Mutating a nanobody against a Chloroflexota phosphatase domain protein

The target is a Chloroflexota protein containing a tyrosine-specific protein phosphatase domain, and the sequence here may be just one domain of it. The site takes in a helical face, neighbouring strands and loop residues.

Target sequence: MVEPRATRLLLPQLPRVTTELWMGGASAALGEPLRPSDLAGAWVVDCAGDMPPAYRAAAGLWLERVFADVEEPPPTYPRLAALARSLAHCLARTGARRDGWEHPHEPPPRLYVLCAAGLNRSGLVTGRILRELGLSGEETLAVIARHRPGALNNLTFARLVCA

Starting nanobody (VHH): QVKLEESGGGLVQAGRSLRLSCAASEHTDSILEMGWFRQAPGKERESVAVILLRLGITSYADSVKGRFTISRDNAKKTLYLQMNSLKPEDTAVYYCAARYLDPDEGISWGQGTQVTVSS

The structures and binding effects described here, however plausible, are computed rather than measured. Numbering is sequential along each chain, not by an antibody scheme. Every mutation is in the binder, and each mutant is built on and compared with the best design so far, the working design.

We begin with p.Leu101Ile + p.Ile107Arg in CDR3. Binder Leu101 rests on target Ala82 and Arg85, and binder Ile107 on target Asp99 and Trp101. With the pair introduced, predicted affinity falls sharply. The binder can no longer be placed reliably, so there are no new contacts to read and neither mutation can be singled out. We keep the starting design.

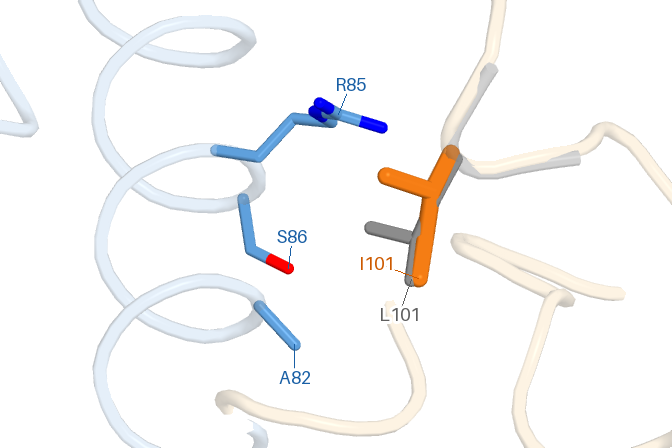
The p.Leu101Ile mutation is laid onto the starting pose, with the old side chain gray, the new one orange and target Ala82, Arg85 and Ser86 blue. Only one of the repeated predictions is pictured each time, with dashes for its possible hydrogen bonds; the text goes by what most predictions agree on, which may be fewer bonds.

In p.Leu32Ala + p.Pro103His, the CDR1 leucine being replaced lies against target Ser86 and His89, while the CDR3 proline grazes target Arg98. For predicted binding, this is a step backward. The alanine has no stable partner, and the histidine only brushes target Arg85, His89 and Arg98. Lost packing may outweigh a new salt bridge from binder Glu33 to target Arg93, though the two mutations cannot be separated.

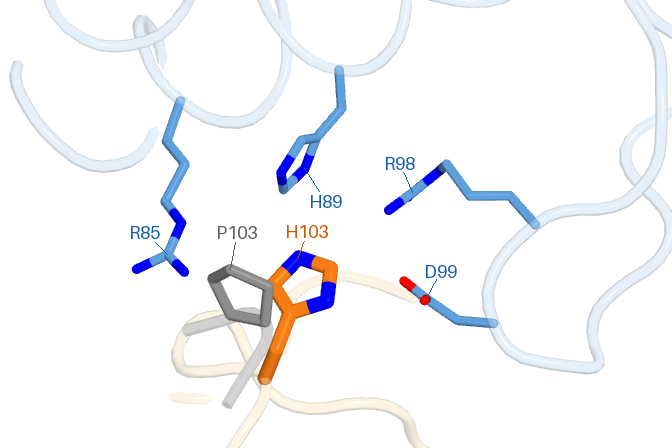
The p.Pro103His mutation is shown with target Arg85, His89, Arg98 and Asp99.

Next, p.Ser59Tyr changes a CDR2 serine that just reaches target His103 and His105. It is expected to leave affinity about the same. The ring lies against both histidines and target Pro104, but the added contact brings no evident benefit, and the working design stands.

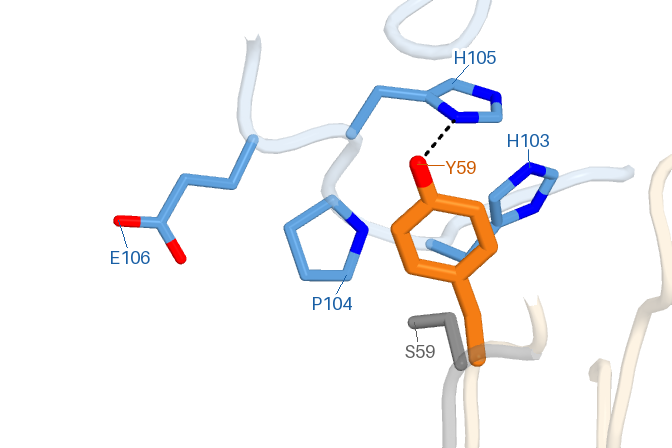
The p.Ser59Tyr mutation is shown with target His103, Pro104 and His105.

With p.Ala97Leu we change a residue at the base of CDR3 whose methyl group meets target Trp101. Against the working design, its modelled binding is judged far worse. No dependable pose emerges, so it is only a guess that leucine's particular shape fits badly beside the indole.

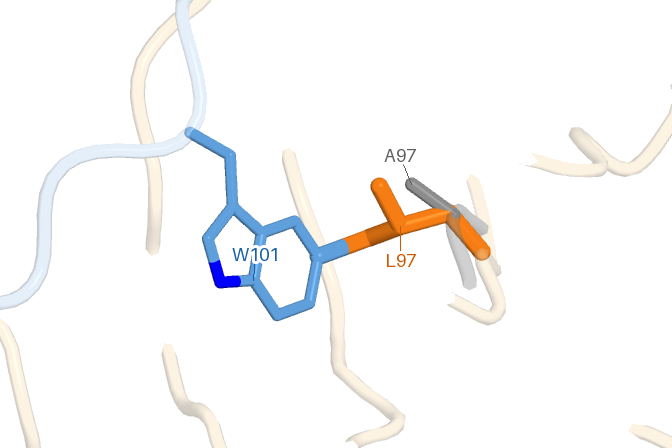
The p.Ala97Leu mutation is shown with target Trp101.

The mutant p.Arg54His + p.Ser59Tyr alters CDR2, where the arginine leans on target Ala82 and Leu83 and the serine skims target His103 and His105. With both introduced, predicted affinity rises, and this becomes the working design. Binder His54 keeps the contact with target Ala82 and makes a backbone hydrogen bond to target Arg65, while the tyrosine meets target Glu102 and Pro104. Since the tyrosine alone changed little, the histidine probably matters more. A compact, mostly neutral ring may suit this arginine-rich surface better than a long cation.

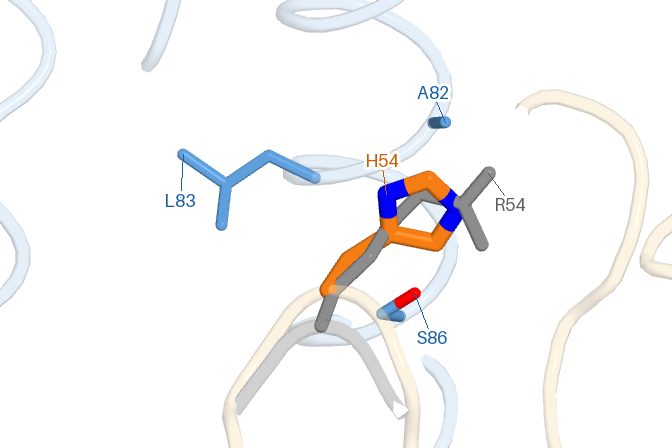
The p.Arg54His mutation is shown with target Ala82, Leu83 and Ser86.

In p.Leu32Met + p.Ala97Ile, the original leucine touches target Ser86 and His89, and the alanine target Trp101. In computed binding, the pair is neither a gain nor a loss, and it is not kept. The methionine lies on target Arg85 and His89, and the isoleucine still meets the tryptophan. Size alone therefore seems not to explain the leucine result at binder position 97; branching or the other sequence differences may matter.

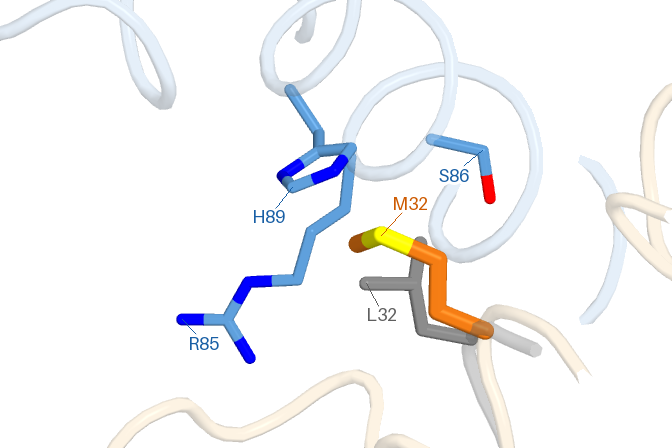
The p.Leu32Met mutation is shown with target Arg85, Ser86 and His89.

The p.Ile107Pro mutation replaces a CDR3 side chain resting on target Trp101. Affinity is expected to stay much as it is, and the working design is unchanged. The proline touches target Asp99 instead, suggesting that this particular contact with the tryptophan is dispensable.

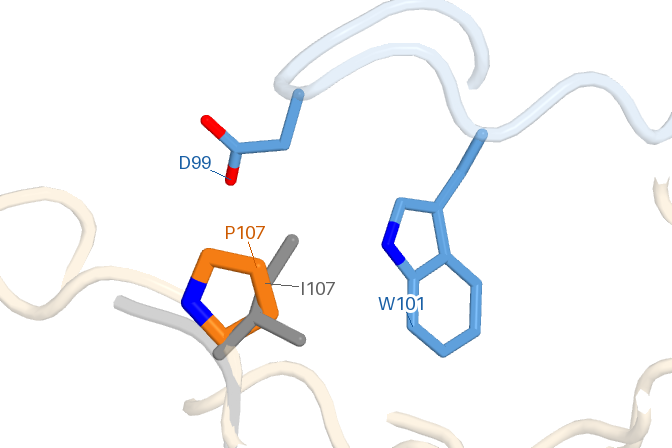
The p.Ile107Pro mutation is shown with target Asp99 and Trp101.

With p.Arg99Tyr, we replace a CDR3 arginine that lies on target Trp101 and forms a salt bridge with target Asp99, close to the like charge of target Arg97. The mutant's modelled binding is judged worse. Tyrosine keeps the tryptophan contact and both touches and hydrogen bonds to target Arg98, but the salt bridge is gone. A cation may be the better partner for an indole with an aspartate nearby.

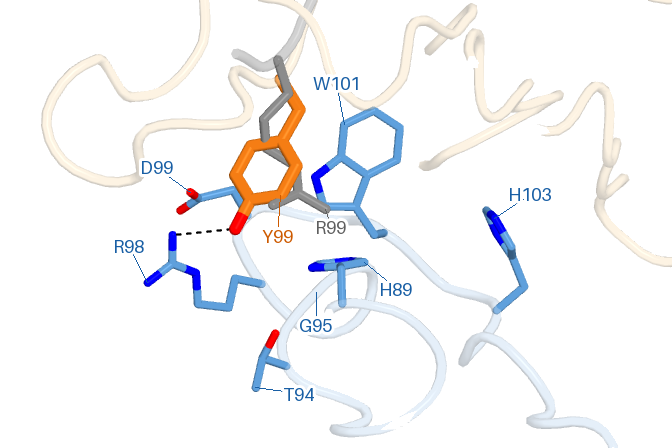
The p.Arg99Tyr mutation is shown with target residues including Arg98, Asp99 and Trp101.

In CDR1, p.Asp29Leu changes an aspartate that sits against target Arg79 and forms a salt bridge with it. With leucine introduced, predicted affinity rises, and we carry it forward. The new side chain covers target Pro78 as well as Arg79. Exposed salt bridges often earn little once the cost of shedding water is paid, so nonpolar contact with the proline ring and arginine stem is plausibly worth more.

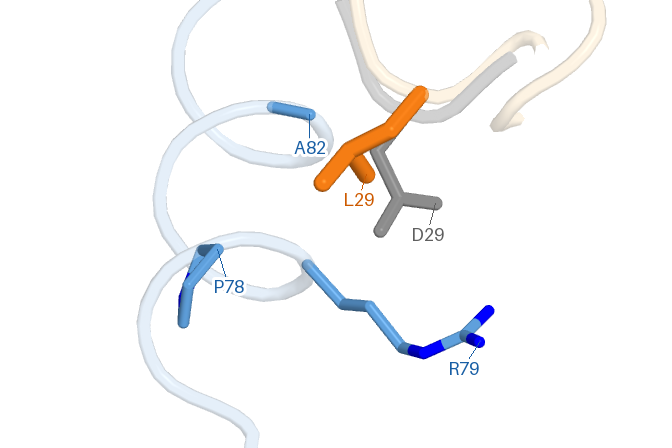
The p.Asp29Leu mutation is shown with target Pro78, Arg79 and Ala82.

The p.Glu105Val mutation concerns a CDR3 glutamate with no lasting target contact. For predicted binding it is neither better nor worse, and the glutamate stays. Valine finds no partner either, presumably because this position lies outside the interface.

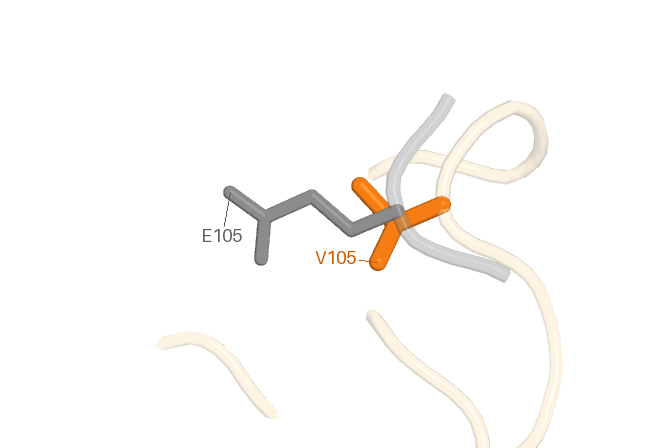
The p.Glu105Val mutation is shown with no target residue near enough to draw.

Back in CDR2, p.Tyr59His replaces a ring that now lies on target His103 and His105. It is expected to leave affinity essentially intact, and is not adopted. The smaller ring settles on target Pro104, apparently an even trade.

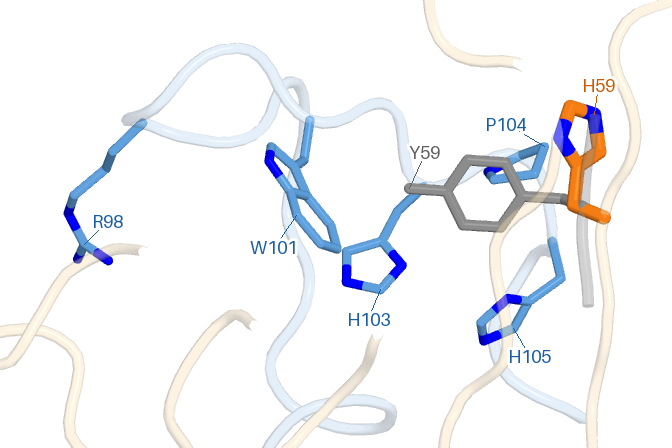
The p.Tyr59His mutation is shown with target residues including His103, Pro104 and His105.

The reversion p.Tyr59Ser takes that same ring away from target His103 and His105. Its modelled binding is judged about equivalent, and the tyrosine stays. Serine touches target Pro104. That the ring can go at no clear cost supports binder His54 as the source of the earlier gain.

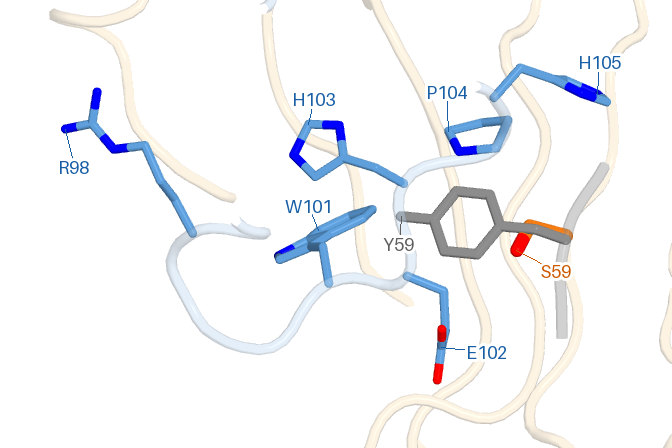
The p.Tyr59Ser mutation is shown with target Arg98 and Trp101 through His105.

With p.Tyr59Phe, the ring against target His103 and His105 loses only its hydroxyl. Predicted affinity holds steady, and we again keep tyrosine. Phenylalanine meets the same two histidines, so the hydroxyl seems to add little.

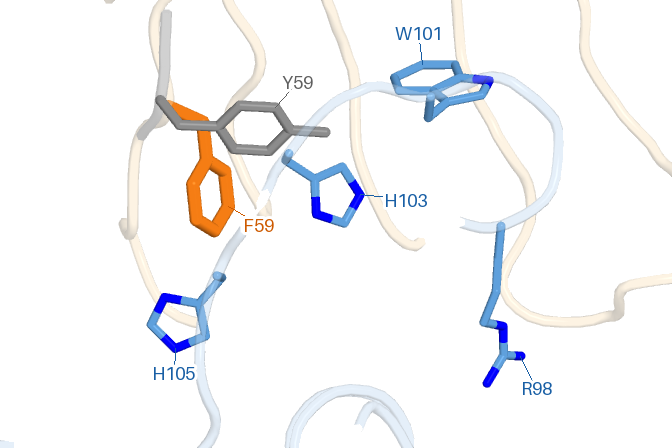
The p.Tyr59Phe mutation is shown with target Arg98, Trp101, His103 and His105.

The p.Leu101Phe mutation changes the CDR3 leucine that touches target Ala82 and Arg85 and makes a backbone hydrogen bond to the latter. In predicted binding it is an improvement, and it joins the working design. The ring lies on target Arg85 and Ser86. Meanwhile binder Leu55 gains contact with target Leu83, and binder Leu32 leaves target Ser86. A broad, flat ring may fit this helical face better, perhaps helped by the attraction between aromatics and arginine.

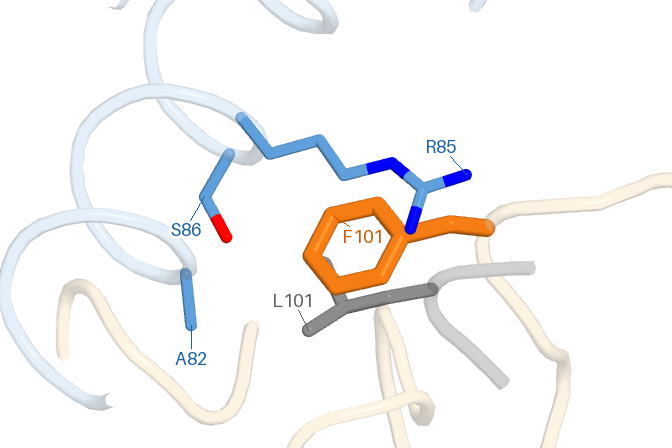
The p.Leu101Phe mutation is shown with target Ala82, Arg85 and Ser86.

In p.His54Lys, we replace the CDR2 histidine that touches target Ala82 and has a backbone hydrogen bond to target Arg65. This is expected to lower affinity greatly. Lysine keeps both interactions and reaches target Leu83 and Ser86, while binder Leu55 loses its hold on target Leu83. Like the original arginine, it may put a long cation in an unwelcoming spot, though the contacts alone hardly explain so large a drop.

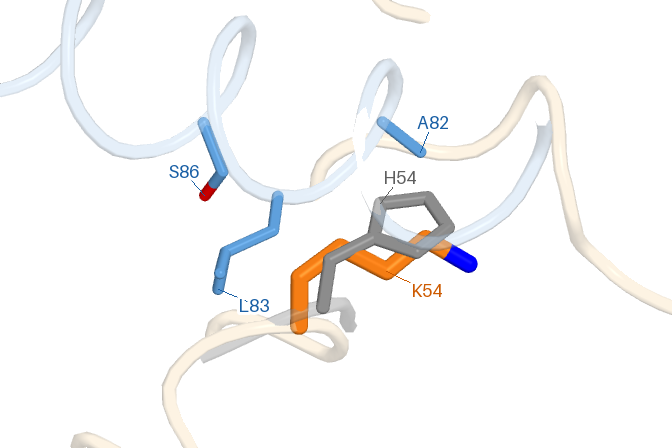
The p.His54Lys mutation is shown with target Ala82, Leu83 and Ser86.

The p.Arg99Glu mutation reverses the charge of a CDR3 residue whose steady partner is now just target Trp101. Its modelled binding is judged far worse. Glutamate keeps that contact and forms a salt bridge with target Arg98, but the whole binder shifts. Binder Leu29 leaves target Pro78 and Arg79, and binder Glu33 loses its hydrogen bond to target His103. The new ion pair seems to come at the expense of the wider fit.

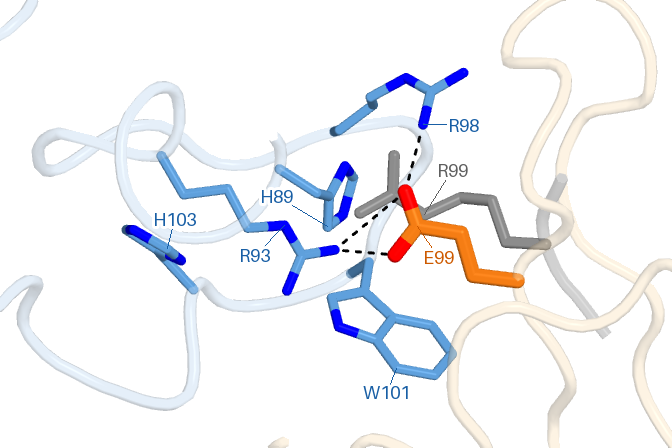
The p.Arg99Glu mutation is shown with target residues including Arg98, Trp101 and His103.

The CDR2 leucine changed in p.Leu52Ile only grazes target Cys90. With isoleucine introduced, computed affinity holds about level, so leucine stays. The new side chain meets target His103, while binder Tyr59 gives up its packing and hydrogen bond with target His105 and picks up target Pro104. These exchanges may roughly cancel.

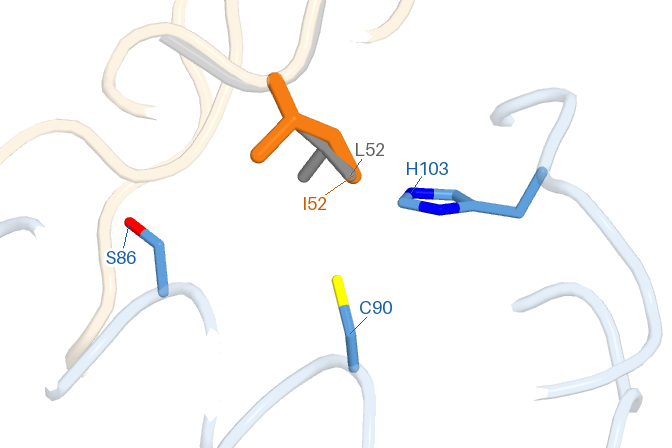
The p.Leu52Ile mutation is shown with target Ser86, Cys90 and His103.

With p.Ile107Ala, we shorten the CDR3 isoleucine lying against target Trp101. For predicted binding this is neither a gain nor a loss, and it is not kept. Alanine scarcely reaches the indole, and binder Tyr59 gains contact with target Pro104. As with proline, the isoleucine's packing appears optional.

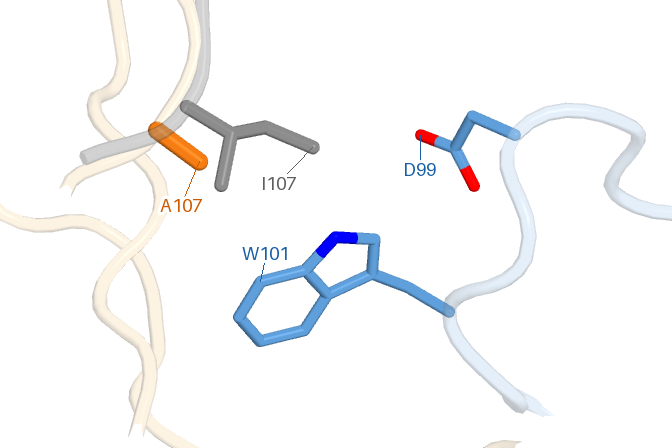
The p.Ile107Ala mutation is shown with target Asp99 and Trp101.

The best design overall is p.Asp29Leu + p.Arg54His + p.Ser59Tyr + p.Leu101Phe, predicted to bind far better than the start, with a confidently modelled interface.

Final sequence: QVKLEESGGGLVQAGRSLRLSCAASEHTLSILEMGWFRQAPGKERESVAVILLHLGITYYADSVKGRFTISRDNAKKTLYLQMNSLKPEDTAVYYCAARYFDPDEGISWGQGTQVTVSS

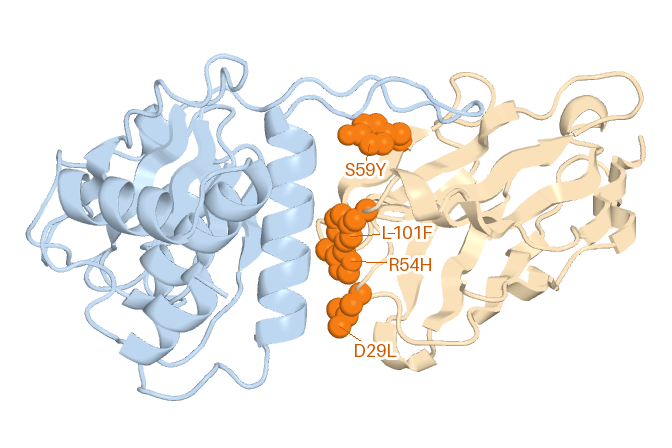
The final complex is shown with the target pale blue, the binder pale orange and the side chains that differ from the start as orange spheres.

Against the target's helix, the predictions favor uncharged, well-fitting side chains: leucine at binder position 29 on target Pro78 and Arg79, histidine at 54 by target Ala82 and the nearby loop residue Arg65, and phenylalanine at 101 on target Arg85 and Ser86. Leucine or methionine at binder position 32 covers target His89. Binder Leu55 and Ile57 extend the nonpolar surface across the helix and strands, though neither was varied.

The other anchor appears to be target Trp101, surrounded by binder Glu33, Phe37, Val50, Ala97, Arg99 and Ile107, of which the first three are untested. Here the predictions favor arginine at binder position 99 and accept alanine or, in the one combination tried, isoleucine at 97. Binder positions 52, 59, 105 and 107 tolerate the single mutations made there. The predictions argue against long cations at 54, tyrosine or glutamate at 99 and leucine at 97, and against the pairs p.Leu101Ile + p.Ile107Arg and p.Leu32Ala + p.Pro103His. They favor a binder seated on both helix and loop, and an extra contact or salt bridge is no assurance of a gain.